The starting design is a 93-residue minibinder that lays a sheet of β-strands across helices and loops of its target, a bacterial MazG nucleotide pyrophosphohydrolase domain protein.

Target sequence: MEIIDPIEIHKLAMEKGWWEKKREVPELLCLIHSEVSEALEGYRNHIPPGDKGSLNEELADVVIRIWDMCAHLGIDIAHEVNKKHEFNKTRPHRHGNKRC

Starting binder: SNLEIRIRDRPDARLIYVSAEGKQANILVDFEKKQIWIFSGGKTWIIDMSGGIPVLTDSDGNKTVVNDNPDSLPSDLPEEVKRVIADNIREVQ

Co-folded model of the target and the binder:
Amino acid sequence: MEIIDPIEIHKLAMEKGWWEKKREVPELLCLIHSEVSEALEGYRNHIPPGDKGSLNEELADVVIRIWDMCAHLGIDIAHEVNKKHEFNKTRPHRHGNKRC
Amino acid sequence: SNLEIRIRDRPDARLIYVSAEGKQANILVDFEKKQIWIFSGGKTWIIDMSGGIPVLTDSDGNKTVVNDNPDSLPSDLPEEVKRVIADNIREVQ
């Protein structure tokens, strides 16, 4: 089974009316943060994988929100991820990454 | 500044990523419904060809008749994006 594409995610979101209210980038980013917080709660509460509110389910929601936003803006997120991954192959071993 | 086009095919659709003139667009060509969806900069355009004549609906809901000439498409889209759209209008028709 092939993974769904962000364009397909966004078309479905548009068809379901989820974008009827205009949302600006700061709000979209806040909604992503909110979903990450739900993922943390699922982890802290030991919700079993596959159950509603679990870490696994909430992480899928995080990815969907990011991909939906990228398609909305015309960003090719898969291309951006590939570029970053190739760049990371050239980075020095951990001592050069104080921040991350 | 550079034109970049990436295409990902699906059984019933073509997914197109265009970067041109400092702008980016995501395009879905739905061959079953005879529609082209364009997403760019938080705006959406839908070209519906199911009635035989292409009709474009913009983000404000305004409808205009368009065709396979890029000049018939909204001027706020980059020229290279309009060419990609026009080529796919021909292919759906």

Binder strands 1 and 2 face an acidic patch formed by target E2, D5, E8 and D76. Strands 3 to 5 cover target I7, H10, K11 and M14, while a glycine turn hydrogen-bonds to the backbone of target H72 and L73. Below, residues belong to the binder unless marked as the target's, and the parent is the best design so far. All structures here are computed, so every effect on binding is a prediction rather than a measurement.

## Mutant 1

R8 forms a salt bridge with target D5, F39 rests on target H10, and K43 grazes target H72. What does R8T+F39M+K43R do?

Result: Predicted binding is reduced. The binder cannot be placed reliably, so its new contacts are unknown. Losing a charge pair or an aromatic ring could be responsible.

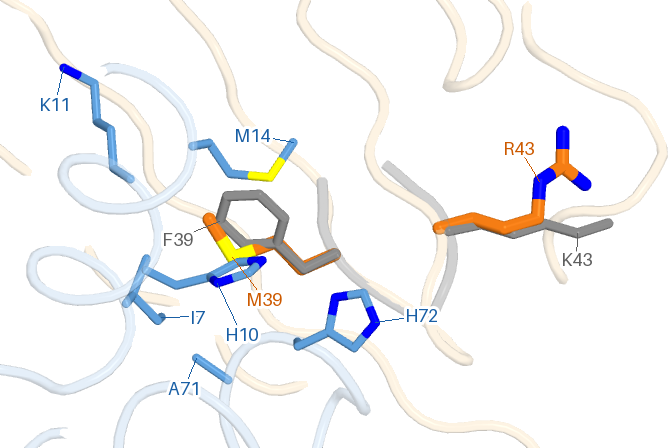
F39M and K43R near target H10, M14 and H72, with old side chains gray, new ones orange and target residues blue. Here and below, any dashes link polar atoms that lie close in one sampled model; the description keeps to bonds found in a majority of the models.

## Mutant 2

R6 pairs with target D76 and lies against target H79, A25 skims target G74, and G41 bonds backbone to backbone with target L73. How does R6A+A25R+G41A fare?

Result: Computed binding goes down sharply, and no dependable pose emerges. Alanine cannot keep the salt bridge and may strain the glycine turn, but the three effects cannot be separated.

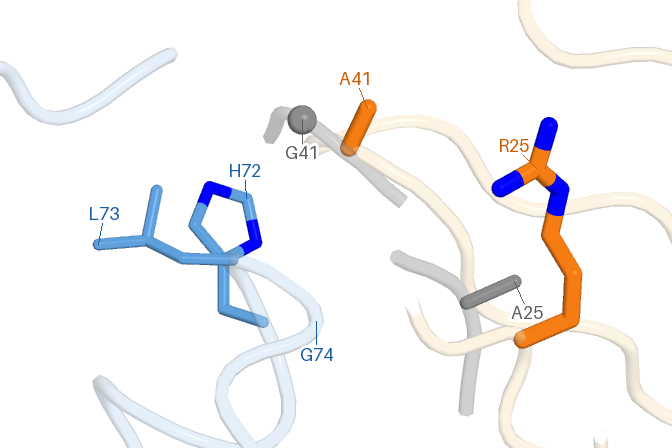
G41A and A25R beside target H72, L73 and G74.

## Mutant 3

M49 sits in a loop without lasting target contact. What follows from M49I?

Result: Predicted binding is essentially unchanged, and the parent stays. I49 also makes no stable contact, which probably explains the tolerance.

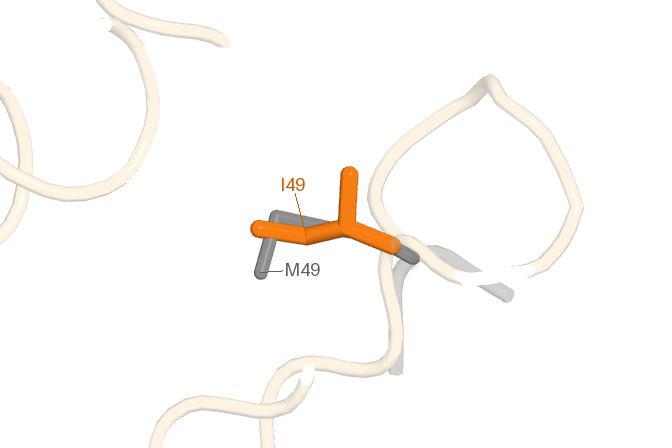
M49I, with no target residue near enough to draw.

## Mutant 4

R8 pairs with target D5, and L15 on strand 2 lies against target D5, I7 and E8. What is the effect of R8S+L15A?

Result: The pair is predicted to weaken binding. No trustworthy pose is available, though shortening both side chains plausibly removes support around target D5.

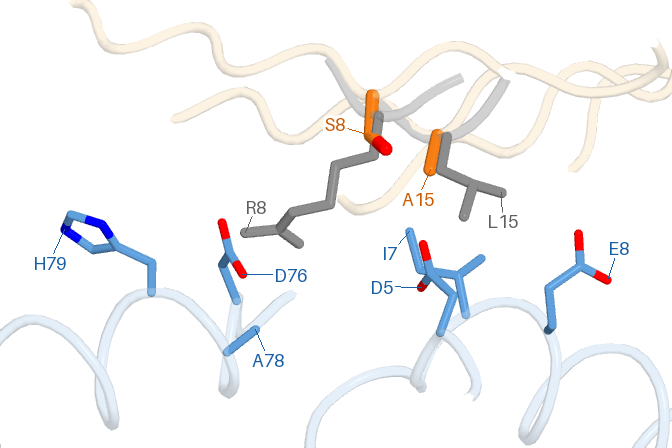
L15A and R8S near target D5, I7, E8 and D76.

## Mutant 5

On strand 1, E4 grazes target H79, and R10 forms salt bridges with target E2 and E8. What happens with E4R+R10Y?

Result: The combination is predicted to be tolerated, with no clear gain, and is not kept. R4 pairs with target D76 and leans on target H79, while Y10 meets target M1. The new salt bridge may offset those lost.

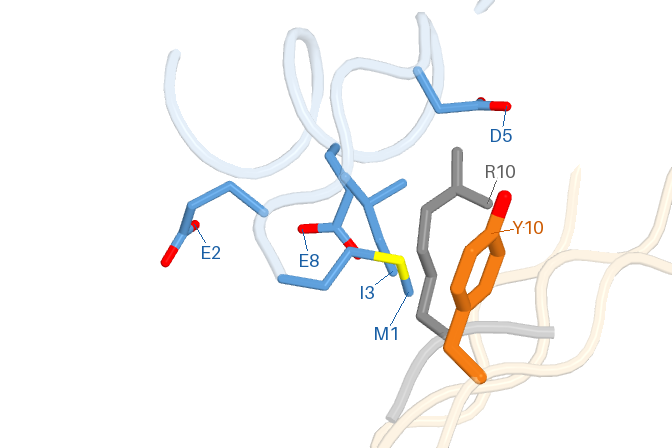
R10Y beside target M1, E2 and E8.

## Mutant 6

R6 engages target D76 and H79, while L15 covers target D5, I7 and E8. How does R6F+L15T compare with the parent?

Result: The modelled interface deteriorates. F6 still touches target H79 but cannot pair with target D76. T15 hydrogen-bonds to target D5, while R8 and Y17 lose their bonds to that residue. The lost polar contacts probably outweigh the gains.

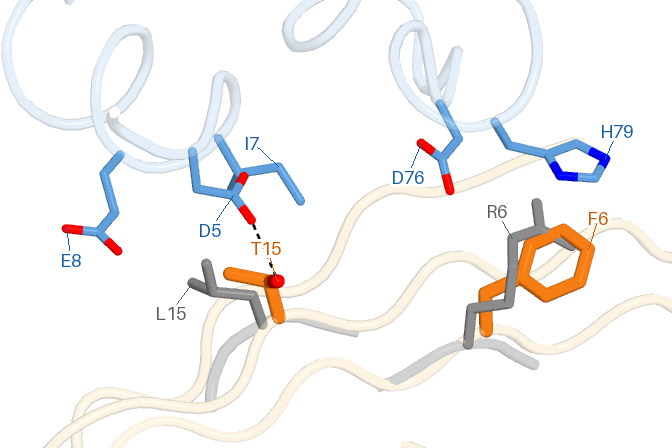
L15T and R6F with target D5, I7, D76 and H79.

## Mutant 7

L15 presents a nonpolar side chain to target D5, I7 and E8. What does L15H do?

Result: Predicted binding is improved, and this mutant becomes the parent. H15 touches the same residues and adds hydrogen bonds to target D5 and E8. Histidine seems to suit this acidic spot by combining bulk with hydrogen bonding, although neighbouring contacts also rearrange: R10 switches from target E8 to target D5.

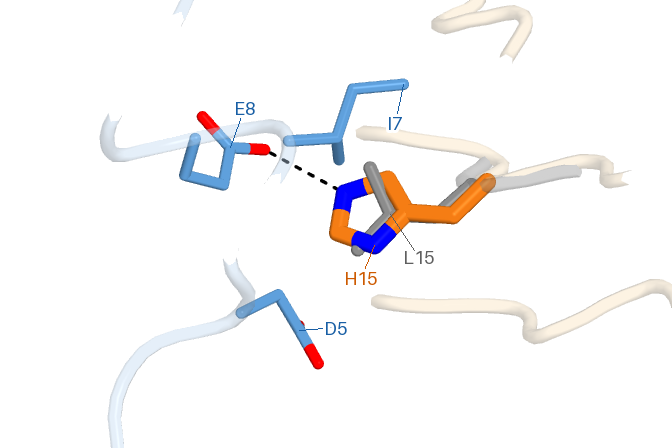
L15H facing target D5, I7 and E8.

## Mutant 8

R6 pairs with target D76 and touches target H79. Loop residue K33 pairs with target E15, close to the like charge of target K11. What comes of R6F+K33R?

Result: Computed binding goes down. F6 retains only target H79, and R33 loses target E15 while staying near target K11. Either missing salt bridge could contribute.

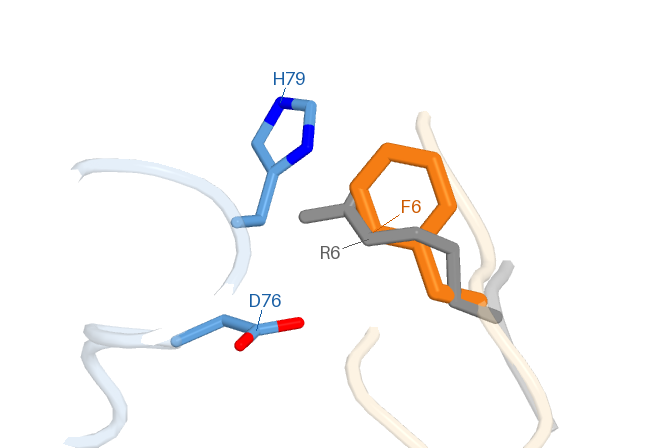
R6F beside target D76 and H79.

## Mutant 9

R6 reaches from strand 1 to target D76 and H79. How does R6N fare?

Result: This single mutation is predicted to be severely damaging. N6 hardly reaches either partner, and a new hydrogen bond from E4 to target H79 does not compensate. Together with the phenylalanine mutants, this suggests that position 6 needs both length and positive charge.

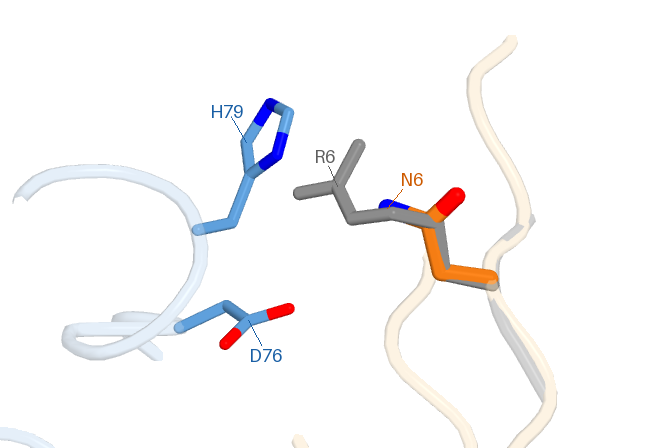
R6N with target D76 and H79.

## Mutant 10

Y17 on strand 2 rests against target D76. What is the effect of Y17R?

Result: Predicted binding is reduced, even though R17 forms salt bridges with target D5 and D76. R8 loses its bridge to target D76, and R10 its bridge to target D5. The added arginine may simply compete for acids that already have partners.

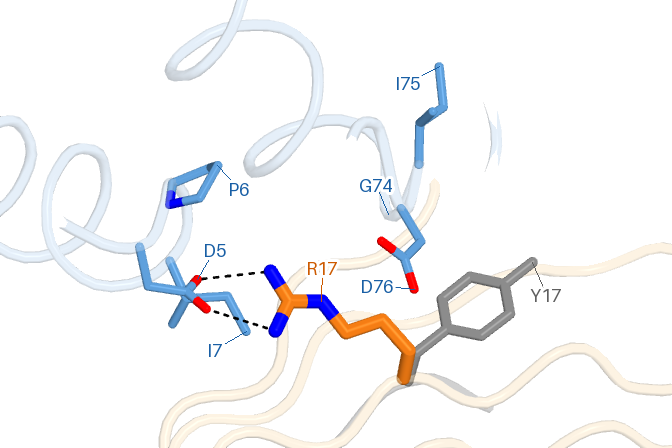
Y17R near target D5, I7 and D76.

## Mutant 11

On strand 3, Q24 touches target G74 and I75, and L28 touches target I7 and K11. Between them, N26 lies on target I7 and G74 and hydrogen-bonds to the backbone of target A71 and I75. What does Q24T+N26W+L28W do?

Result: The modelled interface deteriorates greatly, leaving no reliable placement. Two neighbouring tryptophans may be too bulky for a strand so close to the target.

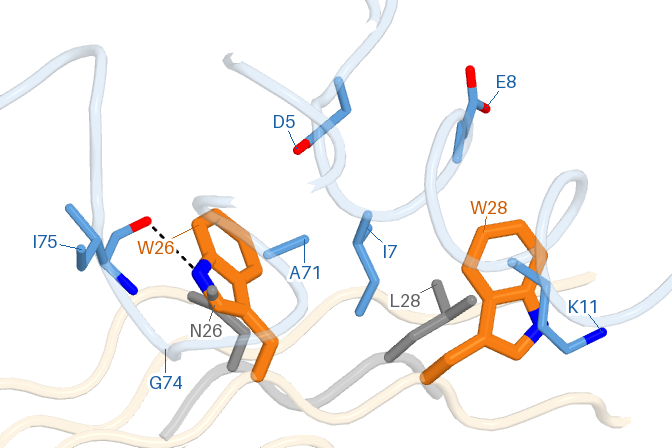
N26W and L28W near target I7, K11, A71 and I75.

## Mutant 12

A13 on strand 2 just reaches target E8, L28 lies on target I7 and K11, and loop residue S59 has no stable partner. What happens with A13L+L28A+S59D?

Result: Computed binding goes up, and all three mutations are carried forward. L13 settles against target E8, A28 still touches target I7, and D59 forms a salt bridge with target K22. Target E8 also trades its contacts with H15 for a salt bridge with R10. Added packing and charge pairing may both help, but no mutation can be credited alone.

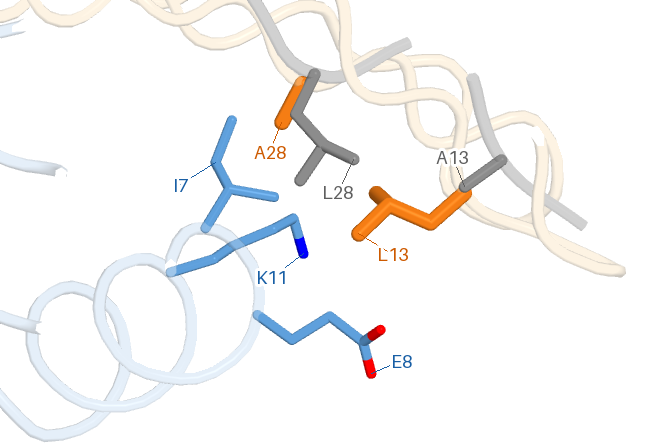
L28A and A13L with target I7, E8 and K11.

## Mutant 13

N26 hydrogen-bonds to the backbone of target A71 and I75 and touches target G74. How does N26Y compare?

Result: It is predicted to weaken binding greatly. Y26 lies against target I7, A71 and G74 and bonds to the backbone of target I7, but the original hydrogen bonds vanish. A compact amide apparently fits this stretch of backbone much better than a ring.

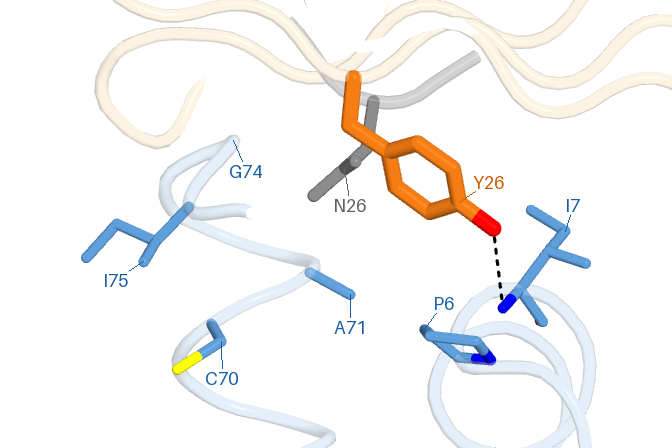
N26Y among target I7, A71, G74 and I75.

## Mutant 14

L13 touches target E8, H15 bonds to target D5 and touches target I7, and N26 bonds to the backbone of target A71 and I75. What follows from L13Y+H15A+N26Q?

Result: Predicted binding is sharply reduced. Y13 covers target D5 and E8, but A15 scarcely meets the target. Q26 keeps the bond to target I75 and loses the one to target A71. A gap at position 15 and an overlong amide at 26 are both plausible causes.

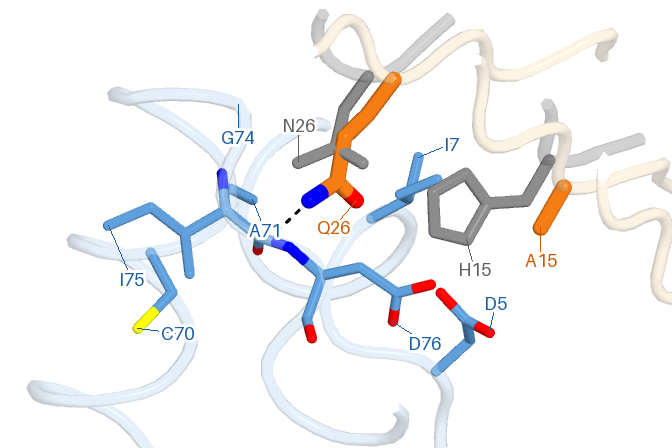
N26Q and H15A near target D5, I7, A71 and I75.

## Mutant 15

H15 sits against target D5 and I7, hydrogen-bonding to the aspartate. What does H15I do?

Result: Computed binding goes down. I15 touches both residues without that bond, and N26 loses its bond to target I75. The lost bonds may matter, as may the shape of isoleucine, which branches close to the backbone.

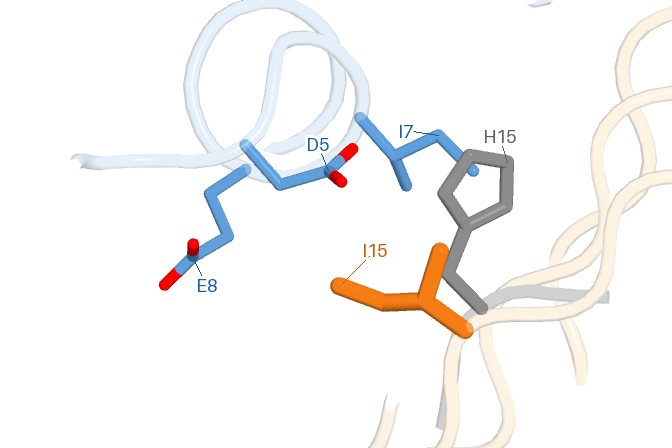
H15I facing target D5, I7 and E8.

## Mutant 16

R10 pairs with target E8, F39 contacts target I7, H10, M14 and H72, and K43 grazes target K22. How does R10F+F39Y+K43R fare?

Result: The set is predicted to be damaging. F10 rests on target D5 with no salt bridge, Y39 loses target M14, and R43 finds no lasting partner. The first two changes are the likelier causes, though neither is isolated.

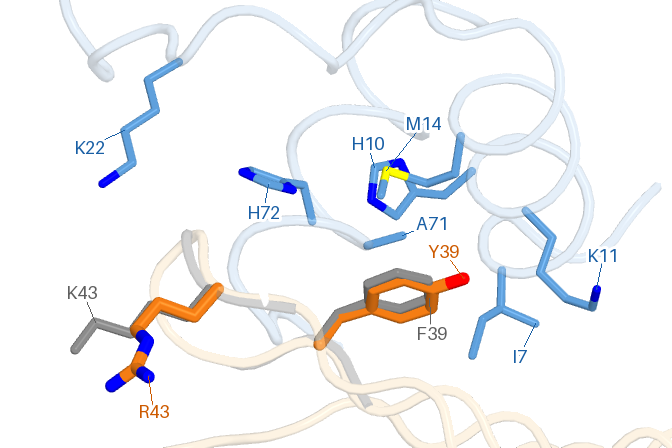
F39Y and K43R near target H10, M14, K22 and H72.

## Mutant 17

H15 bonds to target D5 and touches target I7, while Y17 leans on target D76. What is the effect of H15L+Y17S?

Result: The pair is predicted to strengthen binding and is kept. L15 covers target D5, I7 and E8, S17 still touches target D76, and R8 regains its salt bridge with target D5. The histidine's hydrogen bond is therefore dispensable here. Serine may give R8 more room, but the mutations are not tested separately in this parent.

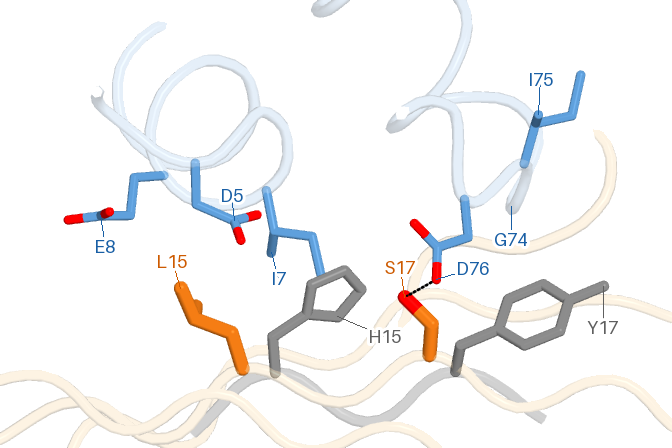
H15L and Y17S with target D5, I7, E8 and D76.

## What this target wants

Mutant 17 is the best design overall, with a confidently modelled interface and predicted binding far above that of the start. It carries A13L+Y17S+L28A+S59D, position 15 having returned to leucine.

Final binder: SNLEIRIRDRPDLRLISVSAEGKQANIAVDFEKKQIWIFSGGKTWIIDMSGGIPVLTDDDGNKTVVNDNPDSLPSDLPEEVKRVIADNIREVQ

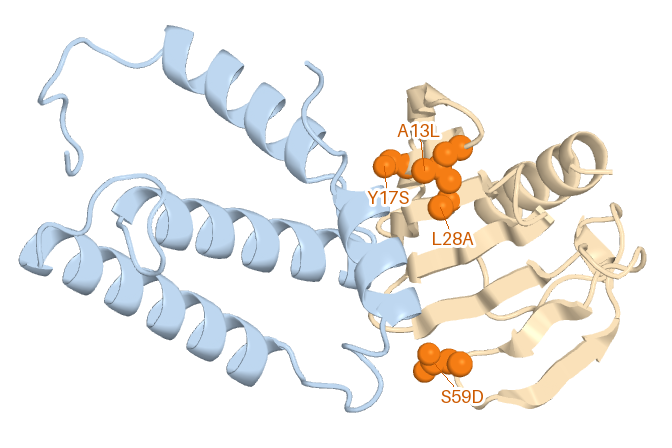
The final complex, with the target pale blue, the binder pale orange and side chains that differ from the start as orange spheres.

The predictions most clearly favor two residues: long, positive R6 against target D76 and H79, and the short amide of N26 against the backbone of target A71 and I75. R8 and R10 complement the rest of the acidic patch, though their evidence comes from combined mutations, and R10Y is tolerated alongside E4R.

Over target D5 and I7, position 15 favors leucine or histidine, apparently depending on its neighbours. Leucine at 13, small side chains at 17 and 28, and an acid at 59 facing target K22 are favored in the combinations tried. The best model also keeps aromatic W37 and F39 over target M14, and the G41–G42 turn against the target backbone.

The predictions argue against removing the charge at 6, enlarging 26, placing isoleucine at 15, or adding arginine at 17 beside acids that are already paired. With less certainty, they also disfavor very small side chains at 15 and bulky rings along strand 3.